# Designing a minibinder against a flavin reductase

How can a small helical protein cover a surface where oily side chains lie among charges and exposed backbone? Burying nonpolar groups is generally favorable, but polar groups that lose their water need new partners. This site on the flavin reductase of Micromonospora sp. KC207 poses that problem for a 94-residue minibinder.

Target sequence: MRPVGPAVSAAGHAAGSPDWLCRRCAQPWPCAELRATPELLAVVSALMTTAIRDFRGRPGGPEPIEVVRRFLWWLPVSHDEARAIALRMR

Starting binder: MSAEDNLYLAKIILRKFVEKRKKYKGKKLSKEATKQLILIYIGWKQMTDILENKPYDELSEKQKKALEFIAKLFKKHFGEMDKKYREFKKKYLQ

Predicted structure:
């Protein structure tokens, strides 16, 4: 498993690739600890396109809309907005 | 993400913030609504800071003008949010 993007972490809560699970707590990344770190909102969001690609074609992986909402948790977008973002970032 | 992708998201962030500000105009905000607005502002500021740290020649003139317009519009409508952000930062990042 390889690290993804710049070394984006908070207290060792870094993302694994390609499963995007937190390497410290095993929750889907960004995990609760990452979400409590307001300094990292944009940096985490910048990894969204990489995550969408990593999940593409994987059985049981989240849909691109789900990835958008997960990596942009702080931005309350509508379903149509999330879909538009997902299509752009695919 | 590319600079174009960041600019695209910055436009969406601005739109969502303006929508929420209009929805809450004249109303007393709950703690959670205030926190949400501050987080949207923080995300926008971080995203535009990423764009401002790129070499200036990596952005087209159209992209530079759009970034300047978005920043001016944000400052015009959300100057008070800079103050609220500084207060939040003191409390949240202690």
């Amino acid at each position: 498993m390889r690290p993804v993007g710049p070394a984006v972490s908070a207290a060792g809560h870094a993302a694994g690739s390609p499963d995007w699970l937190c390497r410290r707590c095993a929750q889907p990344w960004p995990c609760a600890e990452l979400r409590a770190t307001p300094e990292l909102l944009a940096v985490v969001s910048a990894l969204m396109t990489t995550a969408i690609r990593d999940f593409r074609g994987r059985p049981g992986g989240p849909e691109p809309i789900e990835v958008v909402r997960r990596f942009l948790w702080w931005l309350p977008v509508s379903h149509d907005e999330a879909r538009a973002i997902a299509l752009r970032m695919r | 993400m590319s600079a174009e992708d960041n600019l695209y998201l910055a436009k969406i962030i601005l739109r969502k913030f303006v929508e929420k500000r209009k929805k809450y105009k004249g109303k007393k905000l709950s703690k959670e609504a205030t926190k949400q607005l501050i987080l949207i502002y923080i995300g926008w500021k971080q995203m535009t800071d990423i764009l401002e740290n790129k070499p200036y020649d990596e952005l087209s003139e159209k992209q530079k003008k759009a970034l300047e317009f978005i920043a001016k519009l944000f400052k015009k409508h959300f100057g008070e949010m800079d103050k609220k952000y500084r207060e939040f930062k003191k409390k949240y990042l202690q």

All structures and binding effects described here are computed, and none has been measured. Each mutant is made from the working design, the best binder so far, and compared with it. Mutations always refer to the binder.

## 1. Y8F and L9E

In helix 1, Tyr8 rests on target Ile85 and Arg88, and Leu9 on target Ile85 and Met89. What follows from removing a hydroxyl and adding an acid?

Prediction: The mutant ranks far lower and is dropped. No reliable pose emerges. Burying a charge among nonpolar residues is a likely cause, though neither mutation is tested alone.

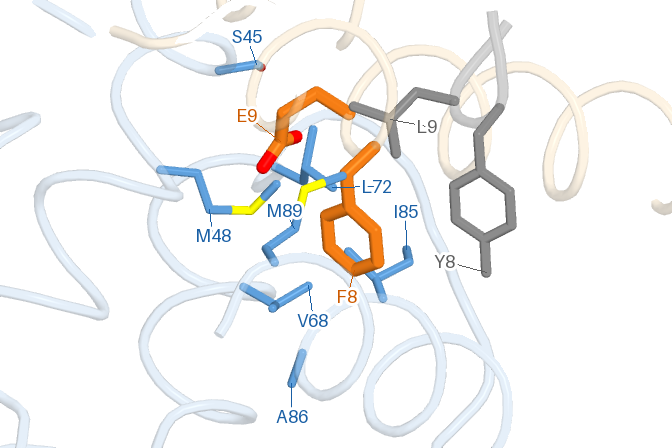
L9E and Y8F overlaid on the earlier pose near target Leu72, Ile85 and Met89, with old side chains gray, new ones orange and target residues blue. Each close-up shows one of several predicted models, with close polar atoms joined by dashes; the description keeps to bonds found in a majority of the models.

## 2. Q46N and M47L

In helix 2, Gln46 hydrogen-bonds to the backbone of target Pro38, Glu39, Leu41 and Ala42, while binder Met47 touches that alanine. Can similar residues substitute?

Prediction: Predicted affinity is lower, so both originals stay. Asn46 bonds only to target Pro38 and Glu39, and Leu47 scarcely reaches target Ala42. Shorter reach may be the cost.

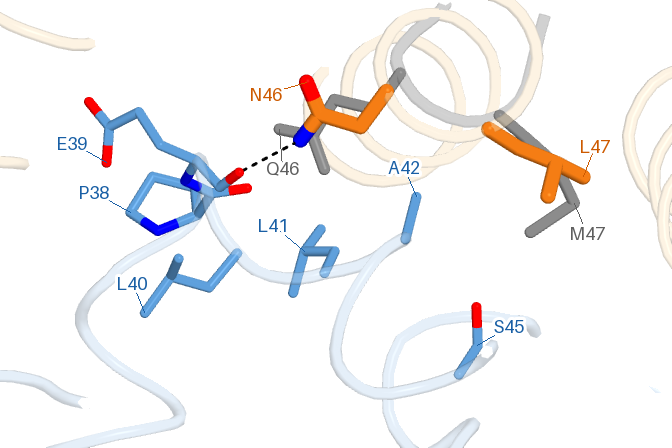
Q46N and M47L beside target Pro38 through Ala42.

## 3. D5G and I12T

In helix 1, Asp5 forms a salt bridge with target Arg88 and touches target Met89, while Ile12 meets target Ile85. How do smaller residues fare?

Prediction: They come out behind and are discarded. The salt bridge disappears, and Thr12 only grazes target Leu75, Val77 and Ile85. Either loss could matter, as could glycine's tendency to loosen helices.

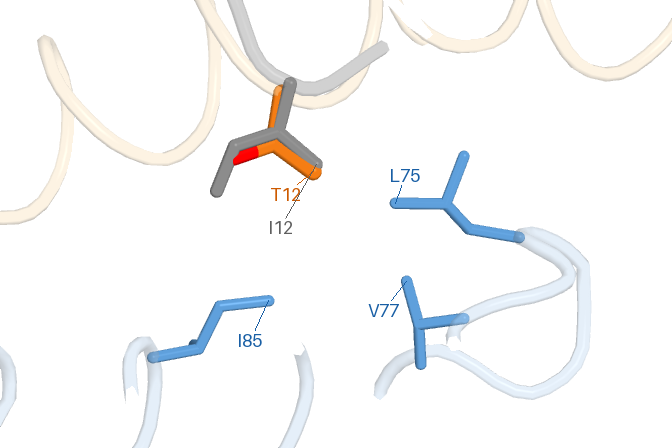
I12T near target Leu75, Val77 and Ile85.

## 4. D5F and G43F

Asp5 pairs with target Arg88, and Gly43 in helix 2 lightly contacts target Leu41, Ala42 and Trp74. What do two aromatic rings do?

Prediction: This pair falls far behind, with no dependable pose, and is rejected. Phenylalanine cannot form the salt bridge, and a ring at position 43 may crowd the target.

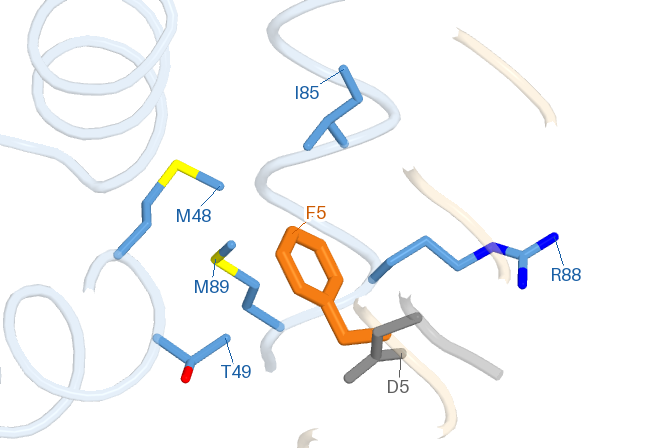
D5F near target Ile85, Arg88 and Met89.

## 5. I70M

Ile70, in helix 3, has no lasting target contact. Does an unbranched side chain matter here?

Prediction: The mutant is predicted to bind more tightly and becomes the working design. Met70 has no lasting contact either, so the interface does not explain the gain.

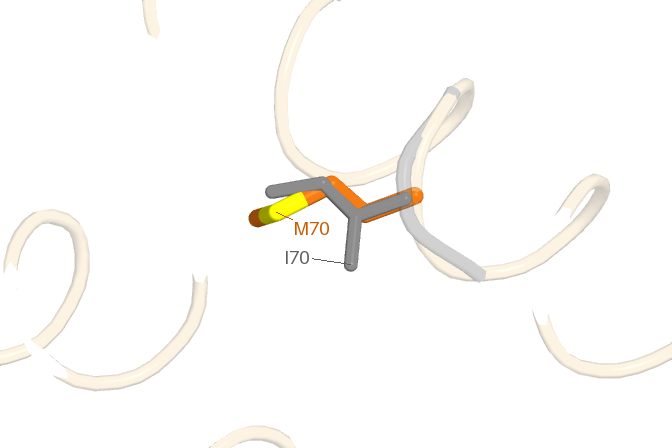
I70M, with no target residue close enough to draw.

## 6. I13A and K64R

Ile13 in helix 1 lies against target Trp74 and Leu75, while Lys64 in helix 3 has no steady target partner. What if one shrinks and the other becomes arginine?

Prediction: The pair ranks higher and is carried forward. Ala13 retains only the contact with target Trp74, which binder Met47 now also reaches, while binder Ile50 leaves target Ala42. Alanine may let the helices settle differently, but its effect is not separated from that of K64R.

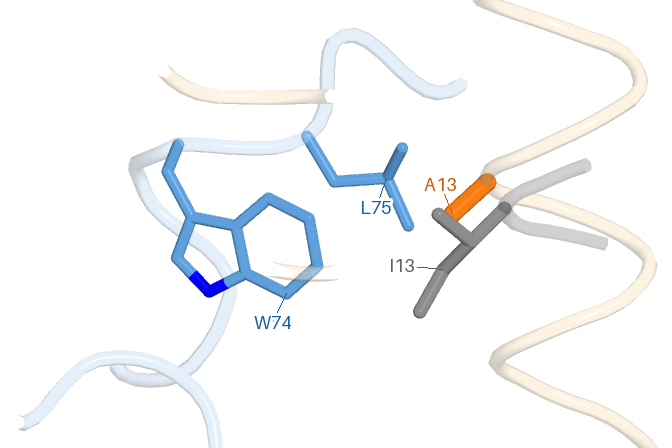
I13A beside target Trp74 and Leu75.

## 7. E4V

Glu4, early in helix 1, makes a backbone hydrogen bond to target Arg88. How does valine compare?

Prediction: Predicted affinity is far lower, and Glu4 stays. The pose shifts, Val4 hardly meets target Arg88, and binder Lys16 loses its packing against target Glu81. An acid probably suits the nearby arginine better, and valine is also a poorer helix former.

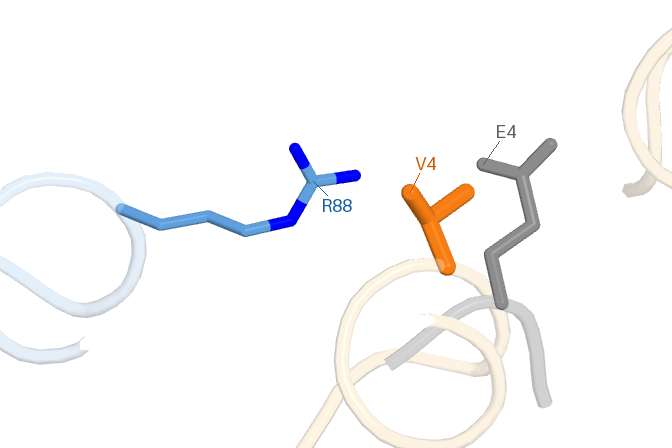
E4V beside target Arg88.

## 8. M1G

The binder's first residue, Met1, nestles against target Ala46 and Met89. What happens without its side chain?

Prediction: The mutant ranks far lower and is set aside. Gly1 holds no steady contact, and binder Leu39 loses target Trp73. Methionine seems to act as a nonpolar anchor for this end of the chain.

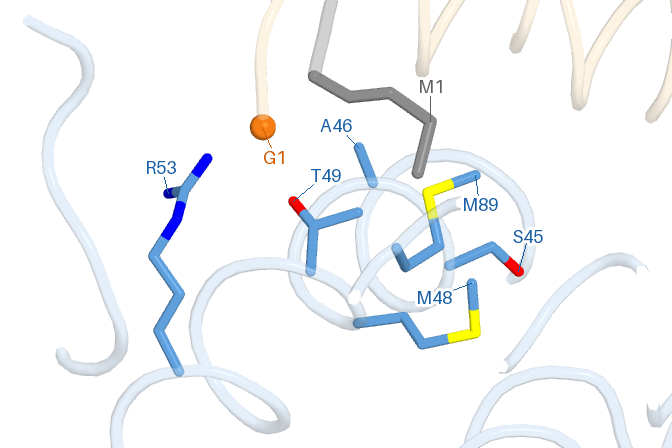
M1G near target Ala46, Met48 and Met89.

## 9. N6M and L73A

Neither Asn6 in helix 1 nor Leu73 in helix 3 consistently touches the target. What comes of methionine and alanine here?

Prediction: The mutant comes out ahead, and both mutations join the working design. Met6 brushes target Ala46 and binder Leu9 gains target Leu72, while binder Ala13 and Leu39 lose target Trp74 and Trp73, respectively. Repacking may help, but these mixed changes give no clear cause.

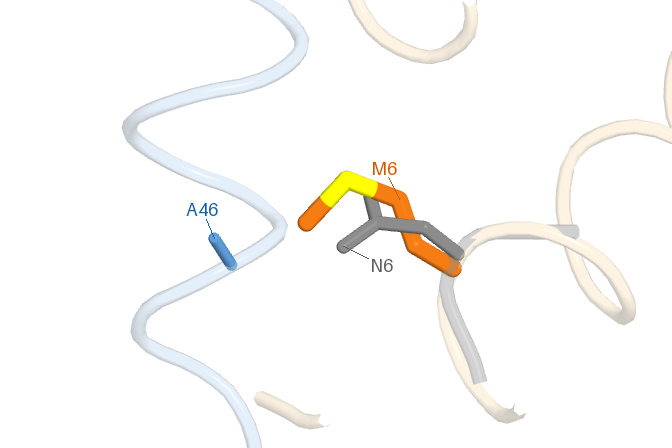
N6M near target Ala46.

## 10. E4W and K16F

Glu4 bonds to target Arg88. Farther along helix 1, Lys16 touches target Leu75 and forms a salt bridge with target Glu81. Can aromatics take their places?

Prediction: Binding is predicted to be much weaker, and neither is kept. No trustworthy pose is found. Removing two charges that complement the target is a plausible reason, as is the added bulk.

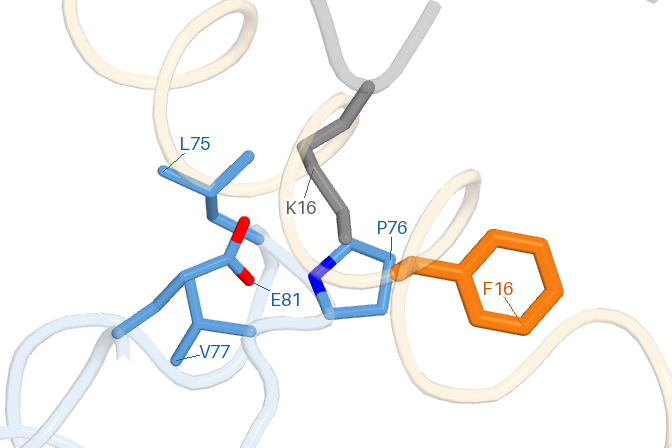
K16F overlaid on the earlier pose near target Leu75, Pro76 and Glu81.

## 11. L9Y

Binder Leu9 now sits among target Leu72, Ile85 and Met89. How does this patch receive tyrosine?

Prediction: Tyrosine ranks lower, so leucine remains. Tyr9 trades target Met89 for Met48, and binder Met1, Glu4 and Lys16 lose contacts with target Met89, Arg88 and Leu75, respectively. Although other contacts form, the larger ring appears to unsettle its neighbors.

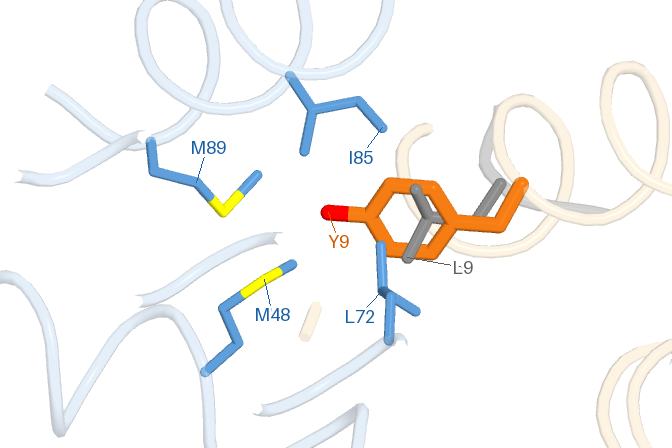
L9Y among target Met48, Leu72, Ile85 and Met89.

## 12. P55F and F78K

Pro55 in helix 2 and Phe78 in helix 3 both lack steady target contacts. What does replacing them do?

Prediction: Predicted affinity is higher, making this the working design. Neither new residue steadily engages the target, but binder Ile12 gains target Leu75 and binder Tyr85 gains target Pro38. The benefit may come indirectly, through the binder's shape.

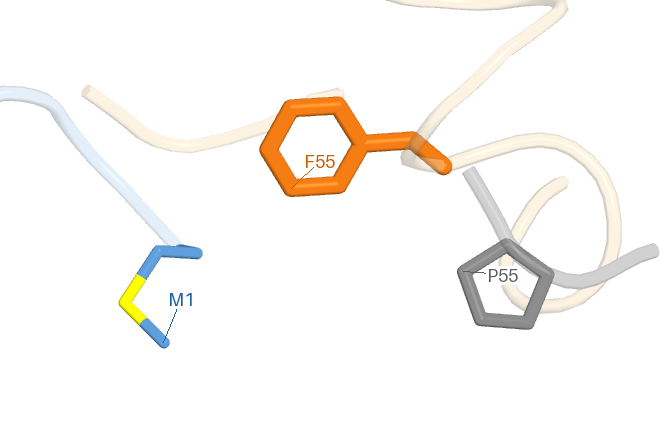
P55F near target Met1, with the old binder overlaid on the new pose.

## 13. Q36M and Q46N

In helix 2, Gln36 bonds to the backbone of target Trp74 and touches target Pro76, while Gln46 bonds to the backbone around target Glu39. How do methionine and asparagine compare?

Prediction: They come out behind, and both glutamines stay. Met36 touches target Pro76 and Asn46 touches target Ala42, but neither keeps the backbone hydrogen bonds. Nonpolar contact probably cannot repay that loss.

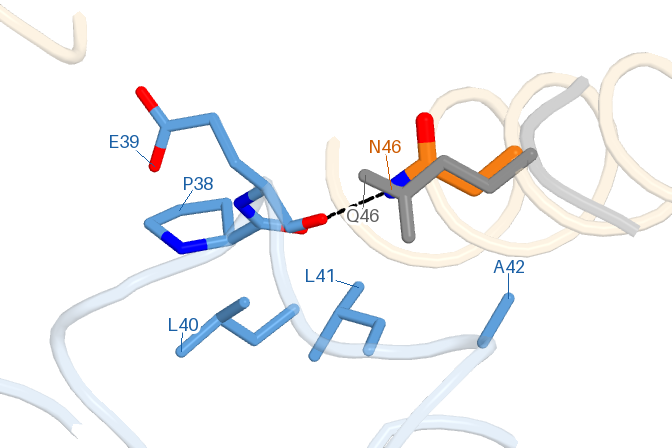
Q46N beside target Pro38, Glu39, Leu41 and Ala42.

## 14. Y85R

Binder Tyr85, in helix 3, leans on target Pro38. What changes with arginine?

Prediction: The ranking is about the same, and tyrosine is retained. Arg85 only skims the proline. Binder Ala13 and Ile50 gain contacts while binder Ile12 loses one, so the effects may cancel.

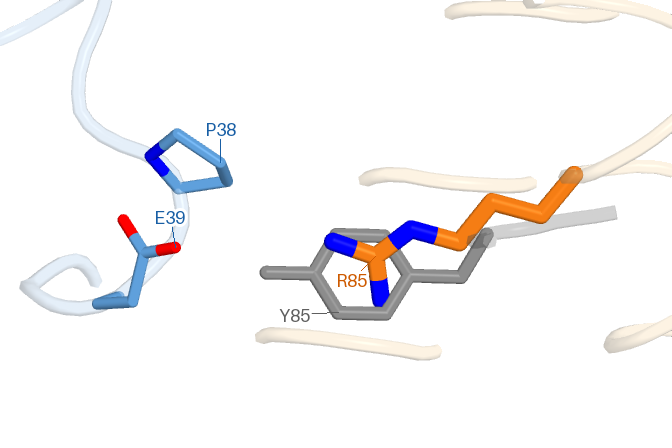
Y85R near target Pro38 and Glu39.

## 15. I42L and G43L

In helix 2, Ile42 rests on target Leu41, and Gly43 just reaches target Leu41, Ala42 and Trp74. What if both become leucine?

Prediction: The mutant is predicted to bind far more weakly and is dropped. Leu43 presses against all three target residues, but Leu42 makes only glancing contact, and binder Leu9 loses target Leu72 and Ile85. Bulk at position 43 may lever helix 1 out of place.

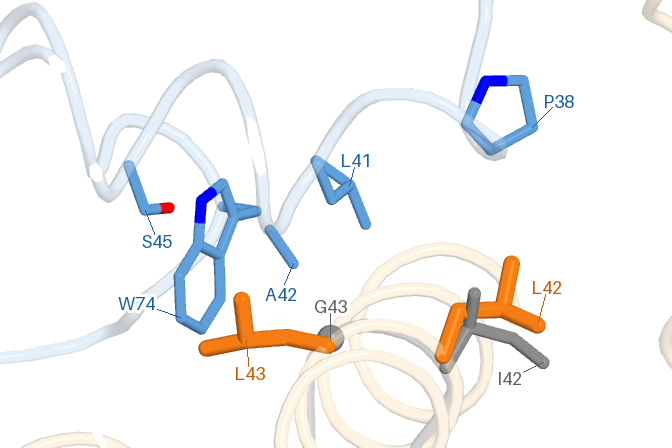
G43L and I42L near target Leu41, Ala42 and Trp74.

## 16. E32K and K75E

Binder Glu32 in helix 2 and Lys75 in helix 3 have no persistent target partners. Does reversing their charges matter?

Prediction: Predicted affinity is essentially unchanged, and the working design stands. Neither new residue engages the target, which may explain the tie, although binder Gln36 loses its bond to target Trp74.

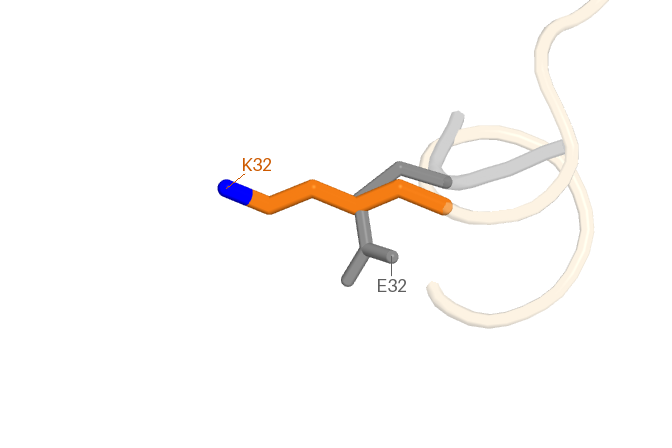
E32K, with no target residue close enough to draw.

## The resulting design

Mutant 12 is the best overall and ranks far higher than the start in the prediction. It carries N6M, I13A, P55F, K64R, I70M, L73A and F78K.

Final sequence: MSAEDMLYLAKIALRKFVEKRKKYKGKKLSKEATKQLILIYIGWKQMTDILENKFYDELSEKQRKALEFMAKAFKKHKGEMDKKYREFKKKYLQ

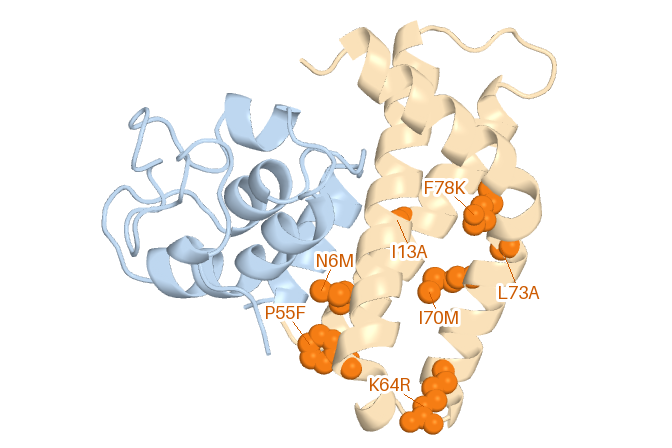
The final complex, with the target pale blue, the binder pale orange and side chains that differ from the start as orange spheres.

## What this target wants

Along binder helix 1 and the residue leading into it, the predictions favor nonpolar side chains flanked by complementary charges. Binder Met1, Leu9 and Ile12 cover the patch around target Met48, Leu72, Ile85 and Met89. The binder's acidic Glu4 and Asp5 pair with target Arg88, and its basic Arg15 and Lys16 with target Glu81.

On helix 2, they favor glutamines at positions 36 and 46, long and polar enough to bond to the target backbone, with nonpolar Ile40, Ile42 and Met47 alongside and glycine at 43. Helix 3 adds aromatic Tyr85 and Phe88 against target Pro38, and Lys89 opposite target Glu39. Several of these preferences rest on paired mutations or on modelled contacts alone.

The predictions disfavor trimming binder Met1, removing the paired charges, shortening Gln46, adding bulk at 43, or placing an acid or tyrosine at 9. The favored mutants keep the main interface residues and mostly alter positions with little direct target contact.